# Designing a minibinder against CowN

The target was CowN, an N(2)-fixation sustaining protein from Burkholderiales, and the starting design was a 66-residue minibinder with three helices. Every structure was predicted, and every outcome came from comparing computed interfaces rather than from measurement.

Target sequence: MNTVDRYRSFKGIDFDGQAARMIARIEAHTQGQNDPFWAYFFQRRNATEGMRYDDQLLLSSFVNQIRELLEARHDETGLAWLDQLETECF

Starting design: SEEERYREFAQEAYNALLAQRGSKYGLSKSRAIHAARRYAENFYRQFGSRELADRLFDFLIREFLQ

The predicted pose of the binder on its target:
Amino acid sequence: MNTVDRYRSFKGIDFDGQAARMIARIEAHTQGQNDPFWAYFFQRRNATEGMRYDDQLLLSSFVNQIRELLEARHDETGLAWLDQLETECF
Amino acid sequence: SEEERYREFAQEAYNALLAQRGSKYGLSKSRAIHAARRYAENFYRQFGSRELADRLFDFLIREFLQ
């Protein structure tokens, strides 16, 4: 009865699909596929073998690389959005 | 094979958190706890083993919150 659900779903945290929208923004910044890290990032999202990342795990695992990307692209709206996600969901 | 999946998953999780801790932004204790839970939850969803998911959580907590 009193067992806390250690594995609570992220559904309440990402109710509006905010993680998927942030990933779409990252994809827009990384089109051209000239960086092996971003190729790895999207491969892990769609992996059929080994570790597969859901969208919130992807964002939280690589939040610092995402921040560097958004800074390099001067994406102030994306940076503000990432900060909000870190505060509310990470 | 399940133990092999655990080792692969745990290594990926450990490396990701270690990279965050070493970055210029760092890794707070709160974020480490949340990440450990997310990795364990993700493992449980993919492989169905509560025992191994709990082991993963405990491992990450031990490595990053000591």

Below, target residues are always marked as such, and all others belong to the binder. Helix 2 supplied much of the starting interface: His34 and Arg38 lay against the target's terminal Phe90, while Tyr39 rested on a hydrophobic patch of target Met51, Tyr53 and Leu57. From helix 1, Phe9 reached target Met51, and Gln20 hydrogen-bonded to the backbone of target Ser60 and Ser61. The intervening loop followed the target helix from Asn64 to Glu71, and helix 3 met target Arg6 and Tyr7. Each mutant was made from, and compared with, the best design so far, called the incumbent.

1. The pair p.Tyr39Ile and p.Arg45Tyr was likely a setback. In helix 2, Tyr39 had covered the hydrophobic patch and hydrogen-bonded to target Ser61, while Arg45 had formed a salt bridge with target Asp54. Isoleucine lacks the hydroxyl and tyrosine the charge for those bonds, but the mutant could not be placed reliably, so the cause remained open.

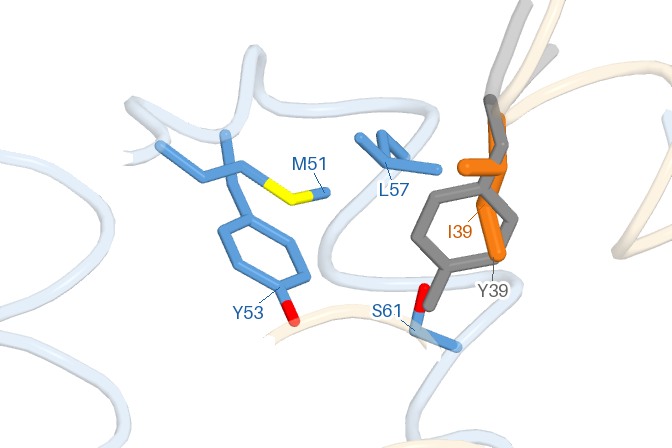
The p.Tyr39Ile site beside target Met51, Tyr53, Leu57 and Ser61, with the old side chain gray, the new one orange and target residues blue. These views use one predicted model apiece and draw its polar contacts as dashes; some don't hold up in repeat predictions, and the text doesn't count them.

2. With p.Ala40Arg and p.Phe57Glu, the predicted grip on the target neither tightened nor loosened. Ala40 in helix 2 had touched target Tyr7, and Phe57 in helix 3 target Arg6. Neither charged replacement found a lasting partner, suggesting that those contacts contributed little.

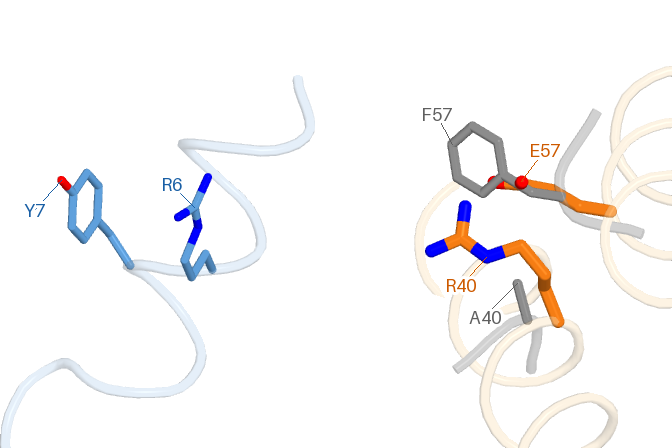
The p.Ala40Arg and p.Phe57Glu sites with target Arg6 and Tyr7.

3. Against the incumbent, p.Tyr25Asp with p.Arg45Tyr was predicted to give a poorer binder. The loop's Tyr25 had lain along target Asn64, Arg67 and Glu68 and hydrogen-bonded to target Glu71. A short, negative aspartate plausibly suited those glutamates badly. However, the Arg45 salt bridge was also removed, and no dependable pose emerged to distinguish the effects.

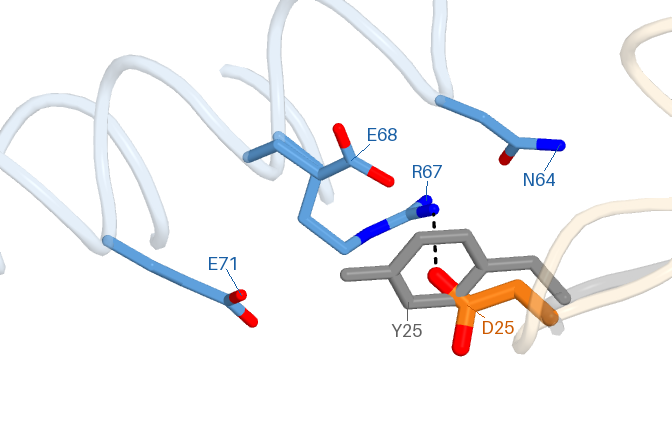
The p.Tyr25Asp site with target Asn64, Arg67, Glu68 and Glu71.

4. The computed affinity conferred by p.Arg5Thr and p.Asn42Asp trailed the incumbent's. Arg5 in helix 1 had made no consistent contact, while Asn42 in helix 2 had leaned on target Leu57. Both substitutions made the binder more negative, but its placement became uncertain, and the contacts did not explain the loss.

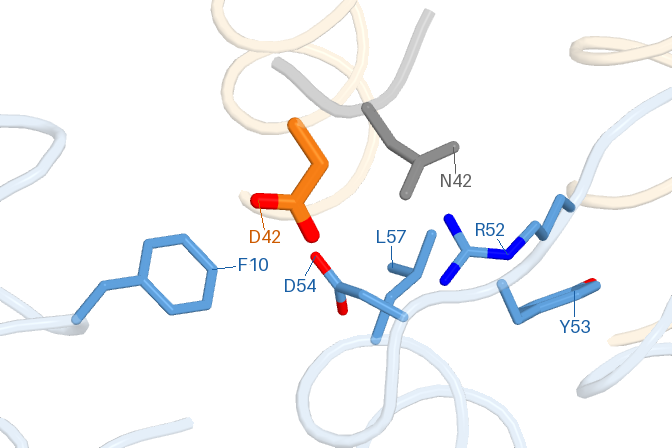
The p.Asn42Asp site near target Tyr53, Asp54 and Leu57.

5. Combining p.Tyr25Arg with p.Arg38Glu was likely a step backward. The loop lost its aromatic ring, and the charge was reversed where Arg38 had touched target Phe90 and bonded to the backbone of target Cys89. Glutamate cannot donate hydrogen bonds as arginine does, though without a trustworthy pose neither substitution could be singled out.

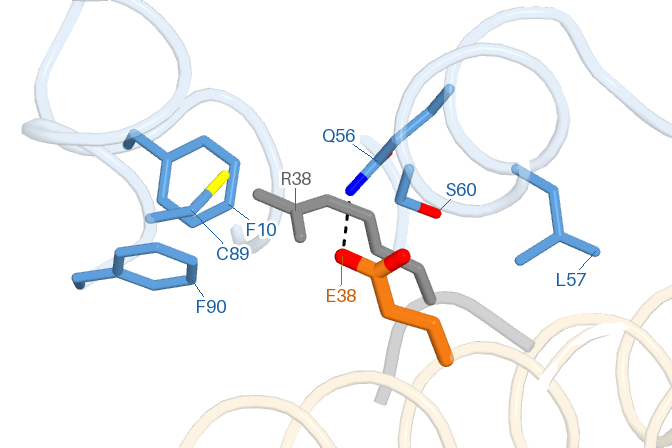
The p.Arg38Glu site near target Gln56, Leu57, Cys89 and Phe90.

6. With p.Ser30Arg and p.His34Phe, the modelled grip tightened greatly. In helix 2, Ser30 had lacked a regular partner, whereas the longer Arg30 hydrogen-bonded to the backbone of target Glu86. Phe34 kept histidine's contact with target Phe90 and added target Phe15 and Ser60. Longer reach and a more hydrophobic ring may together have secured the target's C-terminal region, outweighing losses such as the bond from Glu12 to target Tyr40. Both substitutions were carried forward.

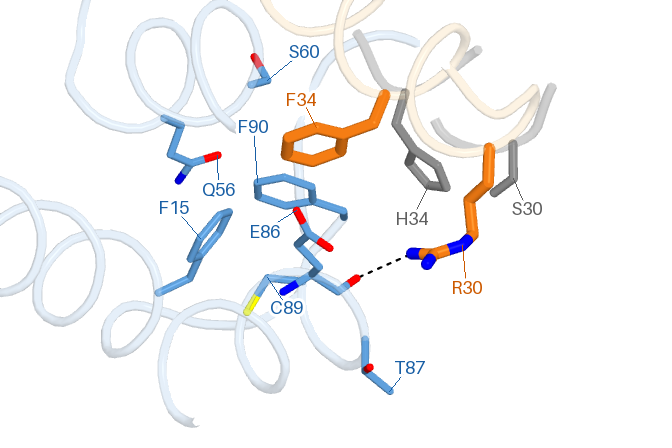
The p.Ser30Arg and p.His34Phe sites with target Phe15, Ser60, Glu86 and Phe90.

7. Against the new incumbent, p.Ala13Ile with p.Tyr39Ala was predicted to make a better binder. Ile13 reached from helix 1 onto target Tyr53 and Leu57, which Ala13 had not engaged. Ala39 gave up tyrosine's contacts with target Tyr53 and Ser61 and only grazed target Leu57. Helix 1 seemed to take over the patch, perhaps using room freed by the missing ring, and Arg38 gained a salt bridge with target Asp54. Both substitutions were kept.

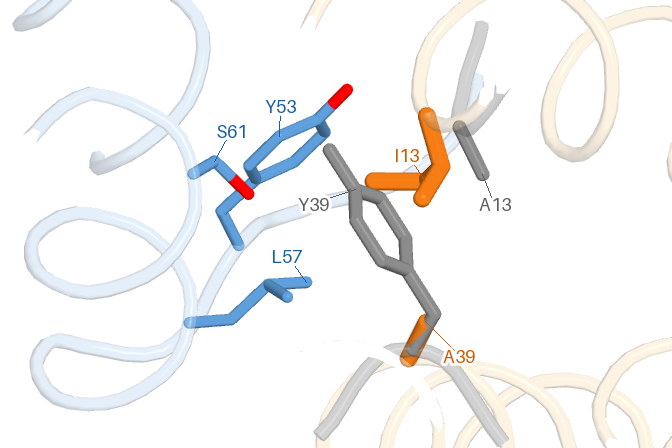
The p.Ala13Ile and p.Tyr39Ala sites with target Tyr53, Leu57 and Ser61.

8. The predicted affinity conferred by p.Ala35Val and p.Phe47Tyr far exceeded the incumbent's. In helix 2, Ala35 had merely brushed target Leu57 and Ser60, while the bulkier Val35 settled against that serine. Tyr47 retained phenylalanine's contact with target Met51. Elsewhere, Glu12 gained a salt bridge with target Arg44, and Arg31 added contacts with target Ser60 and the target Phe90 backbone. Valine may have filled a gap, but neither substitution was tested alone. This mutant became the incumbent.

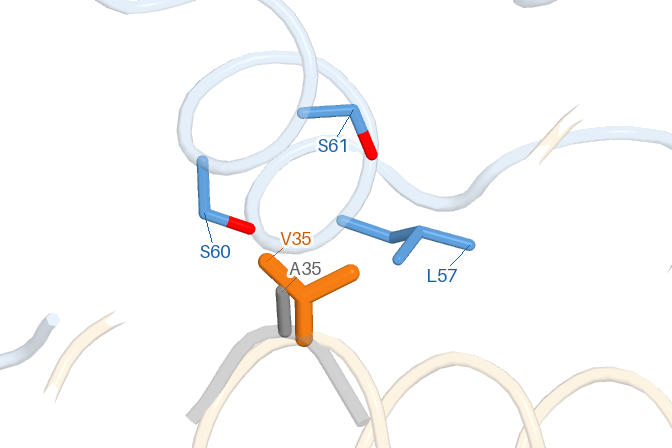
The p.Ala35Val site with target Leu57, Ser60 and Ser61.

9. The pair p.Ile13Leu and p.Arg50Asn was likely a wash. Leu13 stayed on target Tyr53 but lost target Leu57, and position 50 in helix 3 had no stable contact before or after. A similarly sized hydrophobic residue apparently sufficed at position 13.

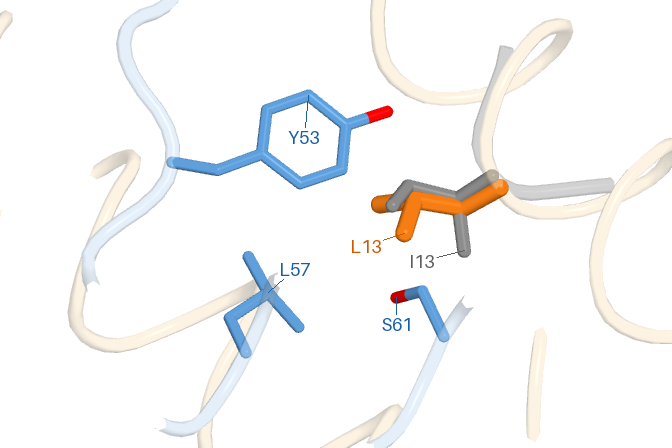
The p.Ile13Leu site with target Tyr53, Leu57 and Ser61.

10. With p.Glu41Asp and p.Arg50Met, the computed grip held about steady. Shortening Glu41 in helix 2 removed its contact with target Tyr7, and Met50 remained as unengaged as the arginine. Packing against that tyrosine again appeared dispensable.

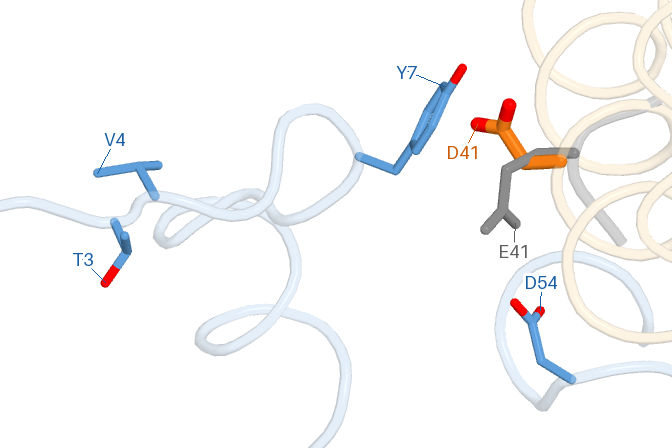
The p.Glu41Asp site near target Thr3, Val4, Tyr7 and Asp54.

11. Together, p.Phe9Met and p.Asn42Met were predicted to leave binding essentially unchanged. Met9 kept target Met51 and Tyr53, while Met42 touched target Asp54 without asparagine's hydrogen bonds. Both lost target Leu57. Flexible methionines may have preserved enough packing, possibly helped by new contacts between Glu12 and target Tyr40.

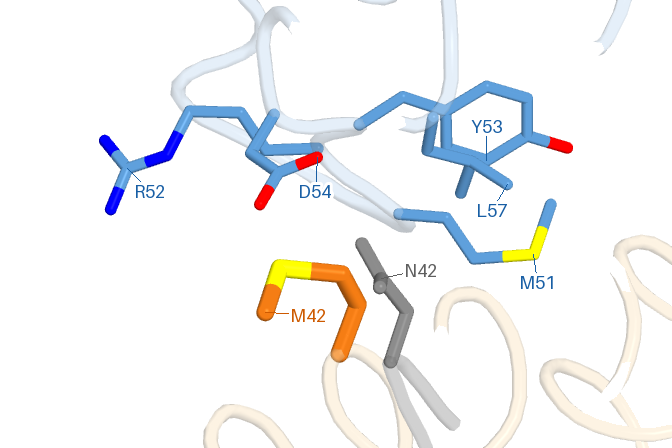
The p.Asn42Met site near target Met51, Asp54 and Leu57.

12. The expected affinity with p.Ile13Lys and p.Arg38Val fell far below the incumbent's. Lys13 hydrogen-bonded to target Tyr53 and Ser61 but no longer covered target Leu57. Val38 still touched target Gln56 and Leu57, without arginine's salt bridges to target Asp16 and Asp54. Burying a charge is costly, so lysine on the hydrophobic patch was a plausible cause, though the valine may have contributed.

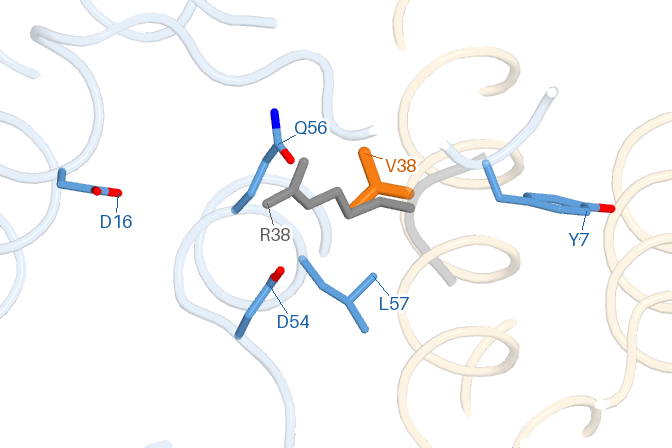
The p.Arg38Val site with target Asp16, Asp54, Gln56 and Leu57.

13. Combining p.Phe34Tyr with p.Asn42Asp likely made little difference. Tyr34 preserved the ring's contacts with target Gln56, Ser60, Cys89 and Phe90, suggesting room for a hydroxyl. Asp42 kept a bond to the backbone of target Asp54 despite their like charges. Aspartate was thus tolerated here, although it had been part of a losing pair in mutant 4.

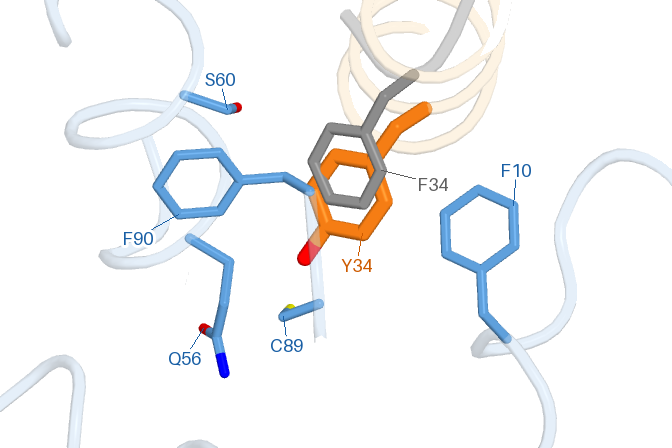
The p.Phe34Tyr site with target Gln56, Ser60, Cys89 and Phe90.

14. With p.Arg31Tyr and p.Phe34Trp, the modelled grip loosened. In helix 2, Tyr31 retained packing against target Ser60, Val63 and Phe90 but forfeited arginine's salt bridge to target Glu86 and its bond to the target Phe90 backbone. Trp34 lost target Ser60. Each made a new hydrogen bond to the target backbone, apparently too little to offset the missing charge, the larger ring, or both.

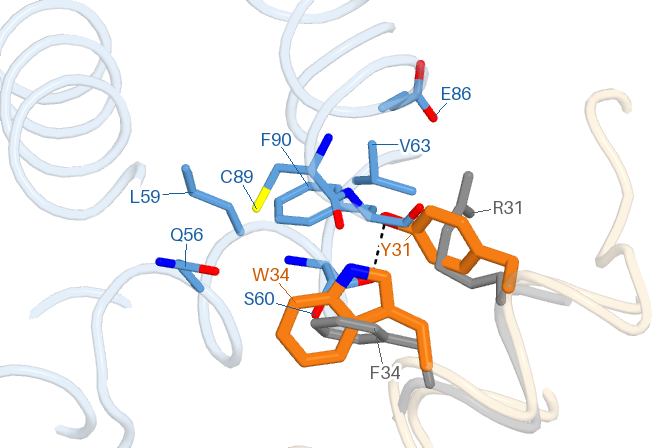
The p.Arg31Tyr and p.Phe34Trp sites with target Ser60, Val63, Glu86 and Phe90.

15. Against the incumbent, p.Phe9Val with p.Arg38Ser was predicted to give an equivalent binder. Val9 reached only target Met51, while Ser38 hydrogen-bonded to target Gln56 and touched target Leu57. The Arg38 salt bridges therefore seemed replaceable, at least by a small polar residue, which strengthened the suspicion against lysine in mutant 12.

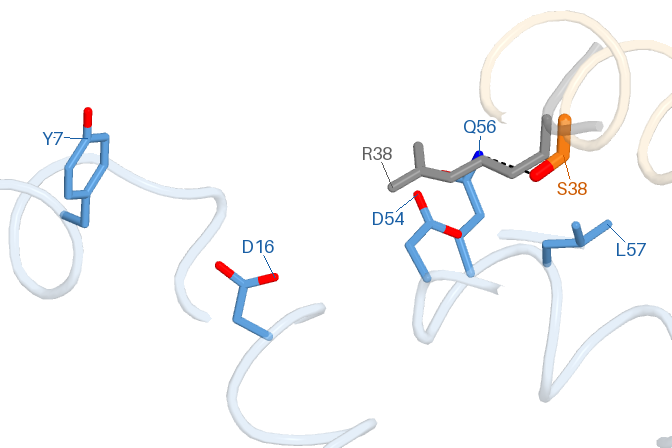
The p.Arg38Ser site with target Asp16, Asp54, Gln56 and Leu57.

16. The computed affinity conferred by p.Gln20Leu and p.Tyr47Ile trailed the incumbent's. Leu20 rested against target Ser61 and Asn64 but could not reproduce glutamine's bonds to the backbone of target Ser60 and Ser61. Ile47 still touched target Met51. The lost hydrogen bonds offered the simpler explanation, although removing the ring at position 47 may also have mattered.

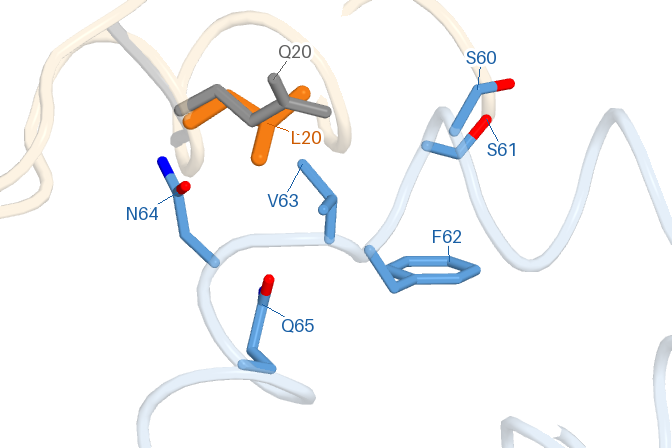
The p.Gln20Leu site near target Ser60, Ser61 and Asn64.

17. The pair p.Glu12Asp and p.Phe34Lys was likely a major setback. The shorter Asp12 lost the salt bridge to target Arg44 and a hydrogen bond to target Tyr53. Lys34 touched target Phe90 and bonded to its backbone, but abandoned target Gln56, Ser60 and Cys89. Aspartate probably lacked the reach, and lysine the broad face, of the residue each replaced.

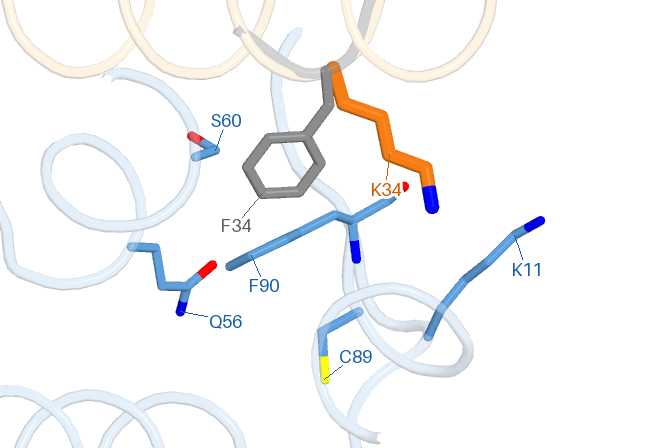
The p.Phe34Lys site with target Gln56, Ser60, Cys89 and Phe90.

18. With p.Ala16Phe and p.Arg38His, the predicted grip weakened. In helix 1, Phe16 added target Tyr53 and Ser61 to alanine's contact with target Phe62, but Glu12 lost its salt bridge. His38 stayed against target Gln56 and Leu57 with neither arginine's salt bridges nor serine's hydrogen bond. The bulky Phe16 may have disturbed its neighbours, or histidine may have left polar partners unsatisfied.

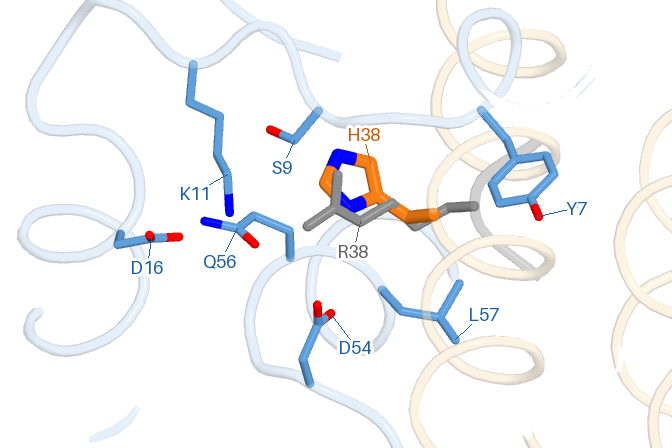
The p.Arg38His site with target Asp16, Asp54, Gln56 and Leu57.

19. Against the incumbent, p.Ser23Pro with p.Lys24Thr was predicted to leave a poorer binder. Ser23 had hydrogen-bonded to target Asn64, and Lys24 had skimmed target Glu68. Neither replacement held a contact. Proline lacks a hydroxyl and restricts the backbone, so it may also have reshaped the loop.

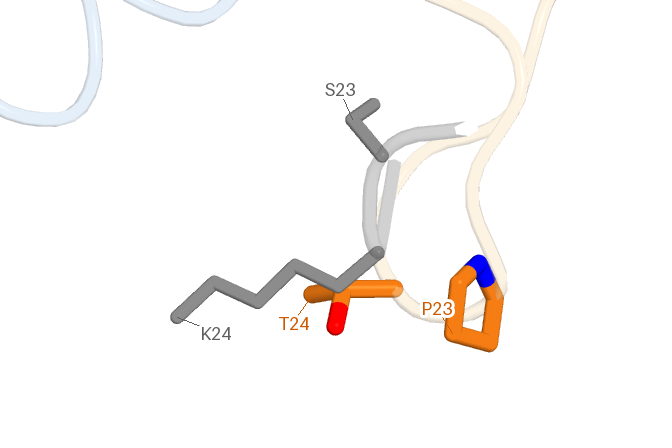
The p.Ser23Pro and p.Lys24Thr sites, with the old binder laid onto the new pose.

The best design overall was mutant 8, predicted to bind far better than the start, with a confidently modelled interface. It carried p.Ala13Ile, p.Ser30Arg, p.His34Phe, p.Ala35Val, p.Tyr39Ala and p.Phe47Tyr.

Final design: SEEERYREFAQEIYNALLAQRGSKYGLSKRRAIFVARRAAENFYRQYGSRELADRLFDFLIREFLQ

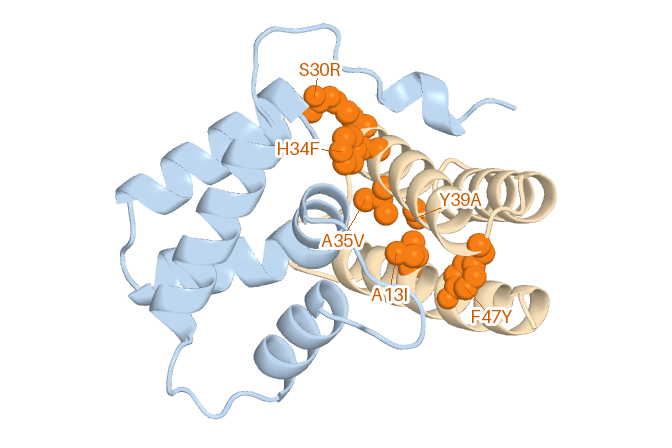
The final complex, with the target pale blue, the binder pale orange and side chains that differ from the start as orange spheres.

The predictions favored a binder that held the target's C-terminal region and its hydrophobic patch together. Around target Ser60 and Phe90, they preferred phenylalanine or tyrosine at binder position 34, valine at 35, and arginines at 30 and 31 reaching target Glu86. On the patch, they preferred isoleucine or leucine at 13 alongside a small residue at 39, with Tyr47 against target Met51. Glu12, Gln20, Ser23 and Tyr25 supplied the surrounding polar contacts. Positions 9, 40, 41, 50 and 57 tolerated the changes tried, while 38 and 42 did so only in some combinations.

Because substitutions came in pairs, these preferences remained inferences, as did the warnings. The predictions disfavored lysine at 13 or 34, large rings at 16 or at 31 and 34 together, a shorter acid at 12, a charged residue at 25, and side chains unable to hydrogen-bond at 20 or 23.